Side-chain substitutions in a minibinder against phosphoglycolate phosphatase

Target, phosphoglycolate phosphatase: MIRAVIVDVDDTLCMTEAASFALENEVLARMGRAPMTRPVHLATWGEPLLDAMPHRSPGLDLGRFAELFPGLHQRYLADGRLDVIPPENLEALDRLVEDGHTILLLTSRTEAEVRHLLEPDHVLAGRITGAYHQGNTRFRKPDPRVFDELLAETGFRPEQCVYVGDSPGDAVAAGGAGIRFVACLQSGVRRLDEFDPRYLTAAVDTFPEIIELGTLRPGERQKPHRGVRRAAARAAPSD

Starting binder: MDEFIEKVVDEVEFVMSYTSDERLLELARRLRELLREYEEKGGSGDEELEEQMRELEEEMWDYLRSKSKARKQ

A model of the two together, with the target as the first chain:
């Protein structure tokens, strides 16, 4: 009887590591340097960019990299190449909504980092009901209280929710809040053995596979939330 | 000078967003303090403050370059 599907953004809905890998390699190419292999990028993924890049490209002129990166980052952002959502993930969100689920985002991003995803003209905006981020939550993952605003504003109980994310911290937060957790391994950033199995309801290799989980299967009983009152998703958190 | 100030503002924001290196953060914070002082004085006209900003900005970039180049042993 799941009513709400809560989704993390980075490396769950969006393939953030892959986009960053491509951008950083383009900067390296403009510097006349060999591209990184993906295992090199993954080994330091999660570390701040300027701390990680010397390990990703040994001998790199970090000053020159720092001069070039912002311009290319802005171009990738403007071209829609940073927050890349696989088309199958968008299709899966549509099917979850058709099955009567409410879709909510919960992310560690700041408001500024998530704002463009919430704009009315973004492909995601019509698919989600609300978003929770650093700008509107009092606590941060792995603290389970990160869900407090979401639960209070929606009125869903923890047992009516599932959280889909890619990291052990996501799992710890959900477990502490009494929310089922599904590990999404689609990005390739994490492997299943990095998770404590006590915090997992399930794990999927691709985001669309969540549709077939037994937890979510009875979507028809949940249809009254969808399309009845123009509760259609907005880019901003529920008013 | 306005172009320099805008550049330094962008550089400080970038550095502070993308590092946990305490030395680099200290340099960026000091530069941010100088920027605030410059703004409080209404902008241009304080050559000593402008020179301090240039020296600190160069120190920040020198540190960045030293971090990347020291690994070739």

All structures and outcomes below were computed, and none was confirmed by experiment.

The first variant had arginine in place of Tyr18 and methionine in place of Lys69. In the binder's first helix, Tyr18 had packed against the target's Leu49 and Leu50, with a backbone hydrogen bond to Leu50; Lys69 had no regular contact. The variant was predicted to bind far more weakly than the starting design, which remained the template, the best design so far. It had no reliable binding position. Arginine may have suited the leucines poorly, though neither substitution was tested alone.

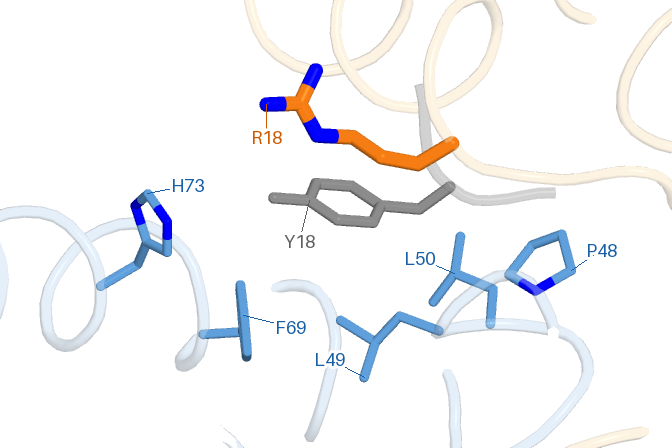
Arginine in place of Tyr18, overlaid on the earlier pose near target Leu49 and Leu50, with the old side chain gray, the new one orange and target residues blue. The close-ups each come from a single predicted structure, whose polar contacts are dashed; the text counts only contacts that most of the models share.

Next came isoleucine in place of Phe14 and tyrosine in place of Thr19. Phe14, in the first helix, had rested on the target's Leu50, Ala66, Phe69 and Pro70, while Thr19, in the following loop, hydrogen-bonded to target Asp51. With this pair, predicted affinity fell steeply, and the template stood. No dependable complex emerged, and either change in shape could have spoiled the fit.

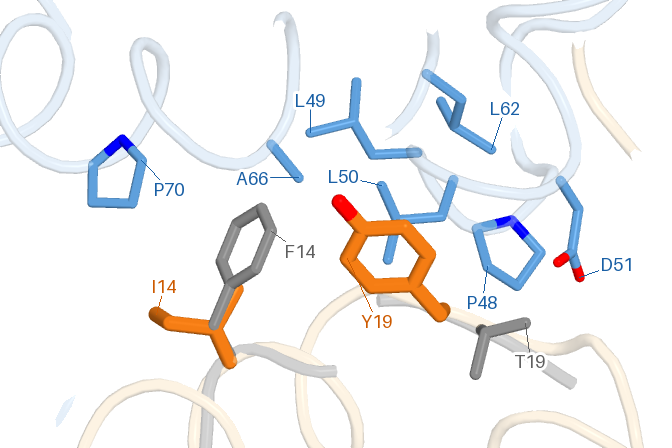
Isoleucine in place of Phe14 and tyrosine in place of Thr19, overlaid on the earlier pose near target Leu50, Asp51 and Pro70.

Glycine was then put in place of Ser68, a third-helix residue that had lain against target Asp61 and Leu62 and hydrogen-bonded to the target backbone at Leu60 and Leu62. This raised predicted affinity, and the variant became the template. Gly68 only grazed the target, but binder Lys67 gained a salt bridge to target Asp51, and binder Arg71 reached target Pro54 and His55. Releasing the serine's hydrogen bonds may have let the helix settle differently.

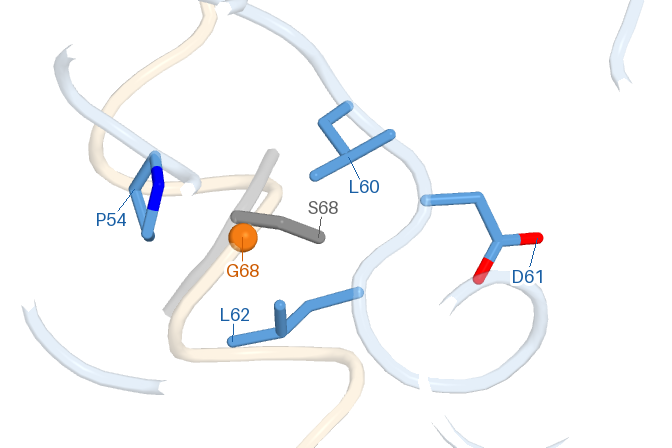
Glycine in place of Ser68, with target Pro54, Leu60, Asp61 and Leu62.

Another variant had leucine in place of Phe14, whose ring covered the target's Leu50, Ala66, Phe69 and Pro70. Under this substitution, modelled binding was much worse, so the template was kept. Leu14 reached only Ala66 and Pro70, suggesting that in this setting it left too much of the hydrophobic patch uncovered.

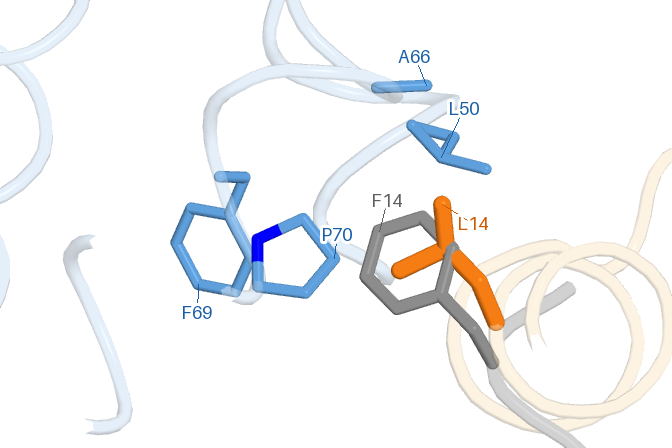
Leucine in place of Phe14, with target Leu50, Ala66, Phe69 and Pro70.

Alanine was tried in place of Thr19, the loop residue hydrogen-bonded to target Asp51. The target was predicted to find this a far looser partner, and it was set aside. No convincing pose was found. Alanine lacks both threonine's hydroxyl and its branched shape, and either loss could have mattered.

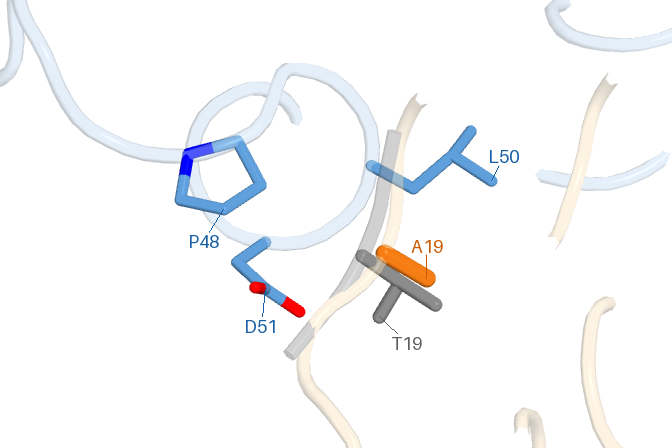
Alanine in place of Thr19, with target Pro48, Leu50 and Asp51.

Asparagine was introduced in place of both Thr19 and Lys72, which had contacted target Asp51 and, from the binder's tail, target Gly59, respectively. Computed engagement with the target faded sharply, and the template was unchanged. The binder's placement was again uncertain. Asparagine can donate hydrogen bonds, but perhaps with unsuitable geometry at position 19; the tail substitution could also have contributed.

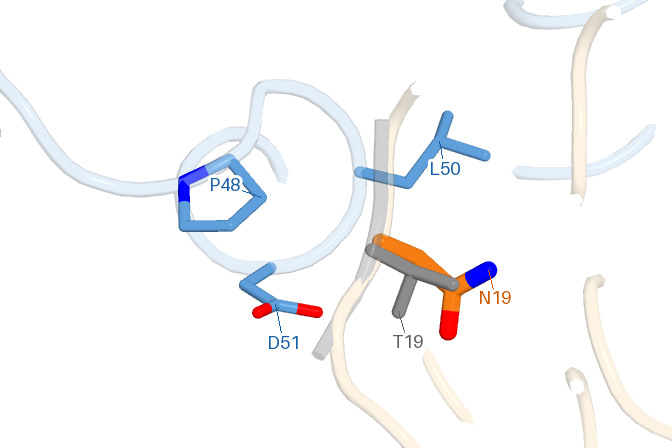
Asparagine in place of Thr19, with target Pro48, Leu50 and Asp51.

The next variant carried valine in place of Lys67 and proline in place of Lys72. From the third helix, Lys67 had formed a salt bridge with target Asp51 and leaned on target Leu62; Lys72 had touched target Gly59. It was a weaker predicted binder than the template and was dropped. Val67 merely brushed Leu62, and Pro72 skimmed target Pro58 and Gly59. Losing the charge pair was a plausible cause, although proline's share was unknown.

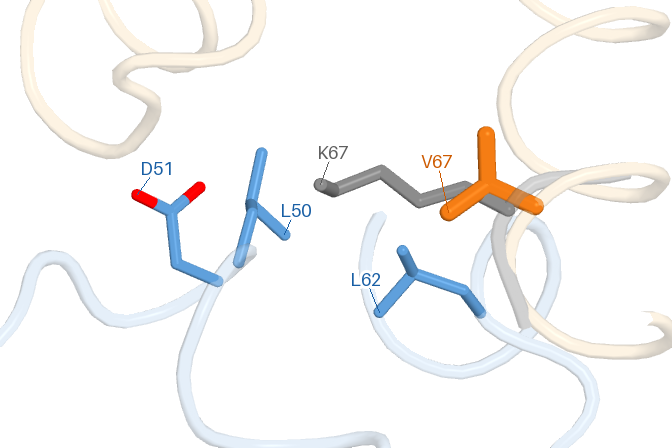
Valine in place of Lys67, with target Leu50, Asp51 and Leu62.

Alanine in place of Asp10 was paired with glutamine in place of Trp61. Asp10, in the first helix, had made no lasting contact, whereas Trp61, in the third, had lain across the target's Gly63, Ala66 and Glu67. Predicted affinity rose, and both substitutions entered the template. Gln61 touched Gly63 and Glu67 lightly, and Ala10 remained out of contact. In the binder's tail, Lys72 gained contact with target His55 while Arg71 lost its contacts. These shifts did not readily explain the gain, though removing a negative charge may have helped on a face approaching Glu67.

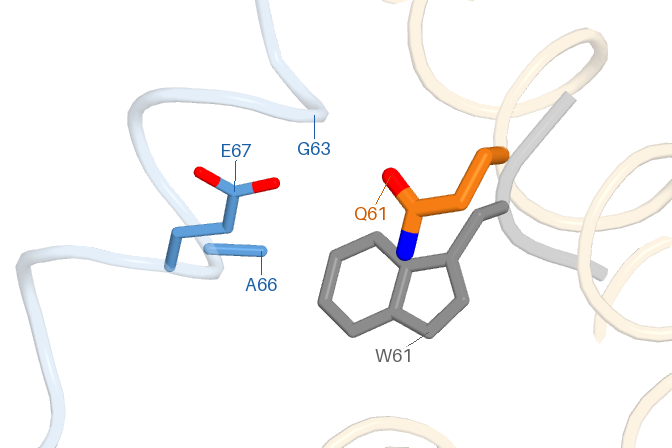
Glutamine in place of Trp61, with target Gly63, Ala66 and Glu67.

Serine was then placed where Thr19 had hydrogen-bonded to target Asp51. This greatly lowered predicted affinity, and threonine was retained. Ser19 still bonded to Asp51 and also touched target Leu50, although binder Lys67 lost its packing against Asp51. A hydroxyl alone seemed insufficient: threonine's extra methyl group may have helped hold the loop in shape.

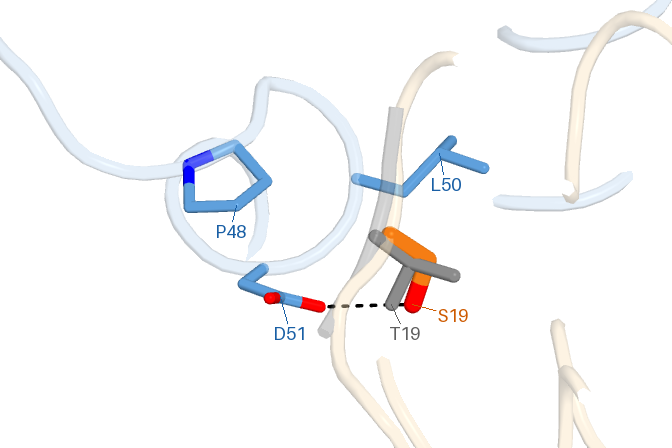
Serine in place of Thr19, with target Pro48, Leu50 and Asp51.

Leucine in place of Phe14 was combined with valine in place of Glu39. Phe14 by then touched target Leu49 as well as Leu50, Ala66, Phe69 and Pro70; Glu39, in the second helix, had no regular contact. Modelled binding was better, and this variant became the template. Leu14 held all those contacts except Leu49, and Val39 stayed off the interface. Binder Lys7 now packed against target Glu67 and binder Ala10 against Pro70, though binder Tyr18 lost its packing on Leu50. The contrast with the earlier leucine variant could have come from Val39 or from the intervening Ala10 and Gln61, so leucine's value appeared to depend on its surroundings.

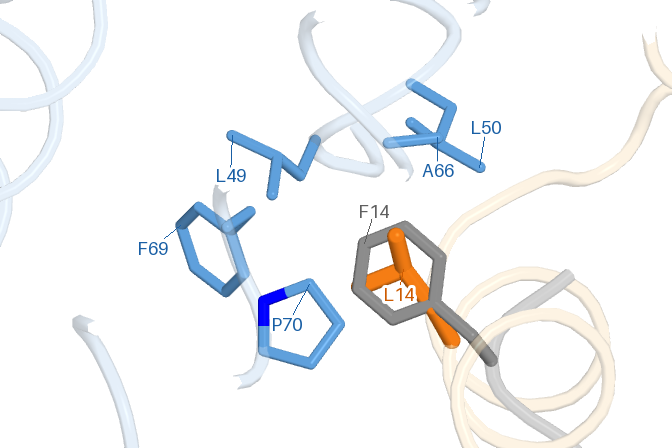
Leucine in place of Phe14, with target Leu49, Leu50, Ala66, Phe69 and Pro70.

Serine was next tried in place of Leu14, which covered the target's Leu50, Ala66, Phe69 and Pro70. The target was expected to find this a looser partner, and leucine stayed. Ser14 contacted only Ala66, hydrogen-bonding to its backbone. Binder Tyr18 gained contact with Phe69, but binder Lys7 lost its salt bridge to target Glu67. A small polar side chain probably could not replace the hydrophobic packing.

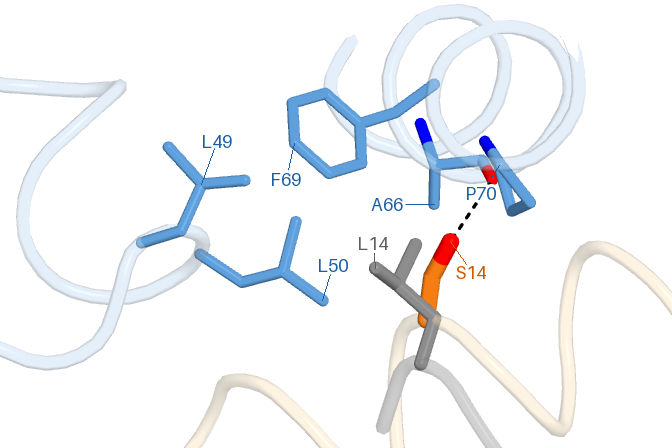
Serine in place of Leu14, with target Leu50, Ala66, Phe69 and Pro70.

Valine was put in place of Gly68, which had only skirted the target's Pro54, Gly59, Leu60 and Leu62. Predicted engagement remained about steady, and the template kept glycine. Val68 packed against Gly59 and binder Arg71 against target Pro58, while binder Lys67 lost packing on Asp51. Since valine was tolerated, glycine's earlier advantage over serine was probably not simply a matter of size.

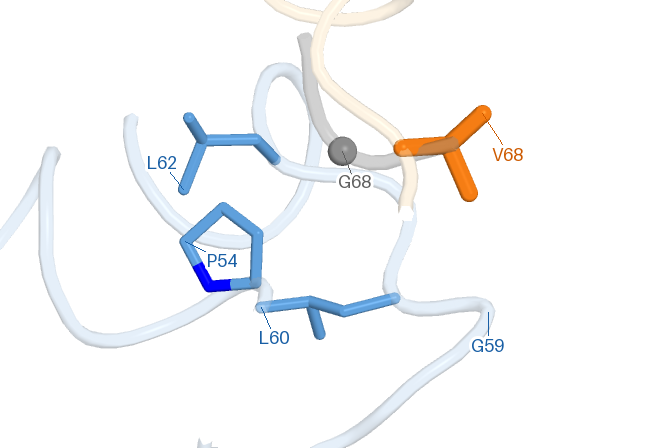
Valine in place of Gly68, with target Pro54, Gly59, Leu60 and Leu62.

A further variant had lysine in place of Arg71 and serine in place of Lys72, tail residues that by then had no consistent target contact. Its predicted binding was little different from the template's, and it was not adopted. Lys71 stayed clear and Ser72 just grazed target His55, suggesting that the tail contributed little.

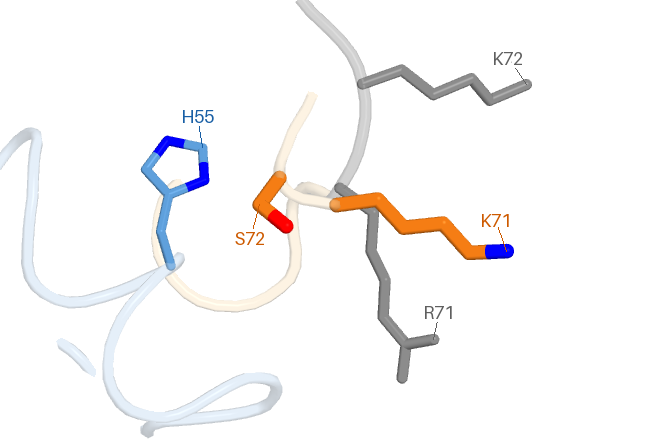
Lysine in place of Arg71 and serine in place of Lys72 near target His55, with the old binder overlaid on the new pose.

Phenylalanine in place of Lys7 came with valine in place of Leu64. Lys7, in the first helix, had formed a salt bridge with target Glu67, and Leu64, in the third, had packed against target Leu62 and Gly63. Predicted affinity fell heavily, leaving the template as it was. No trustworthy pose remained. The missing charge, valine's shorter reach or both could have been responsible.

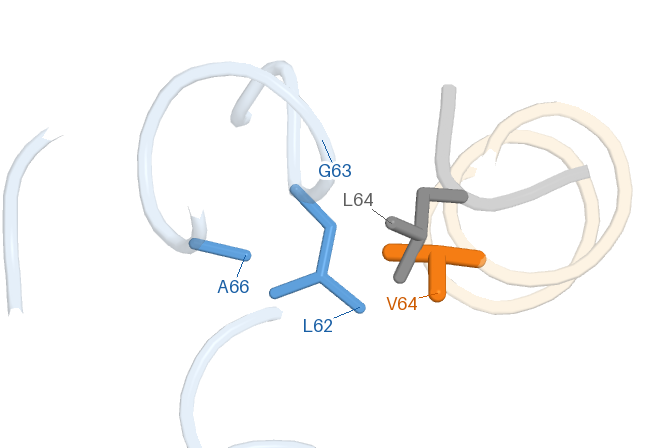
Valine in place of Leu64, with target Leu62, Gly63 and Ala66.

Aspartate in place of Val15 was joined by isoleucine in place of Leu64. Val15, in the first helix, had lightly touched target Leu50, while Leu64 sat on target Leu62 and Gly63. The pair sharply lowered predicted affinity and was not kept. The binding position was again unresolved. A charge beside Leu50 may have been costly, and isoleucine, like valine, branches close to the backbone and suits a helix less well than leucine; neither effect was isolated.

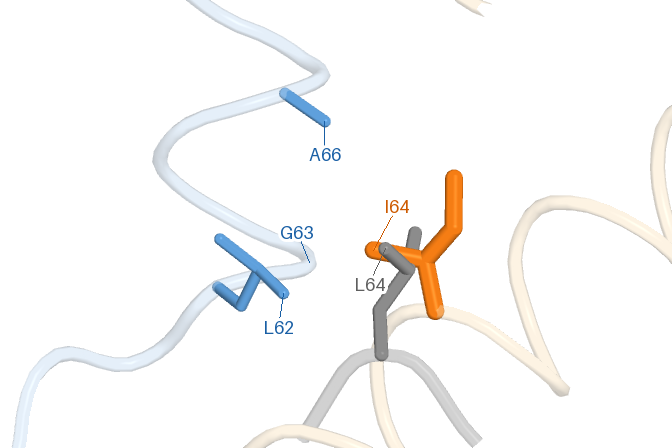
Isoleucine in place of Leu64, with target Leu62, Gly63 and Ala66.

The best design overall carried Ala10, Leu14, Val39, Gln61 and Gly68. It had a confidently modelled interface and was predicted to bind far better than the starting binder.

Final binder: MDEFIEKVVAEVELVMSYTSDERLLELARRLRELLREYVEKGGSGDEELEEQMRELEEEMQDYLRSKGKARKQ

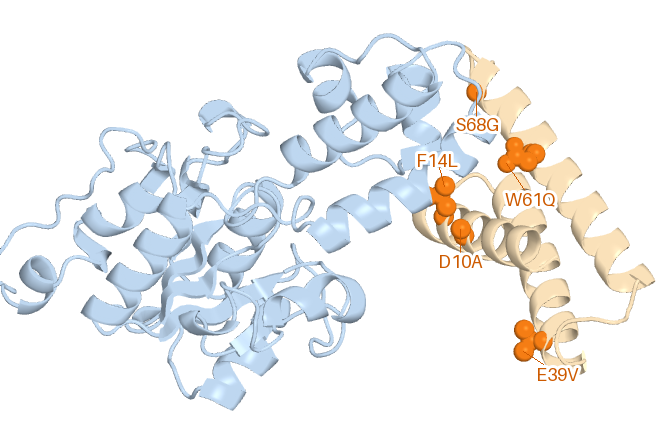
The final complex, with the target pale blue, the binder pale orange and side chains that differ from the start as orange spheres.

The predictions favored hydrophobic cover for the target's Leu50, Ala66, Phe69 and Pro70 from binder position 14, with leucine serving well only in the later setting. Binder Tyr18 packed on target Leu49, and binder Leu64 on target Leu62 and Gly63. Target Asp51 was held by hydrogen bonds from binder Thr19 and Ser20 and a salt bridge from binder Lys67, while target Glu67 paired with binder Lys7. Binder position 61 did not need a large ring, position 68 accepted glycine or valine, and the tail appeared tolerant.

Above all, the predictions argued against replacing Thr19, even with serine, and against serine at positions 14 and 68. Less certainly, because the substitutions came in pairs, they disfavored losing Lys7 or Lys67, placing a charge at position 15 or 18, and exchanging Leu64 for valine or isoleucine.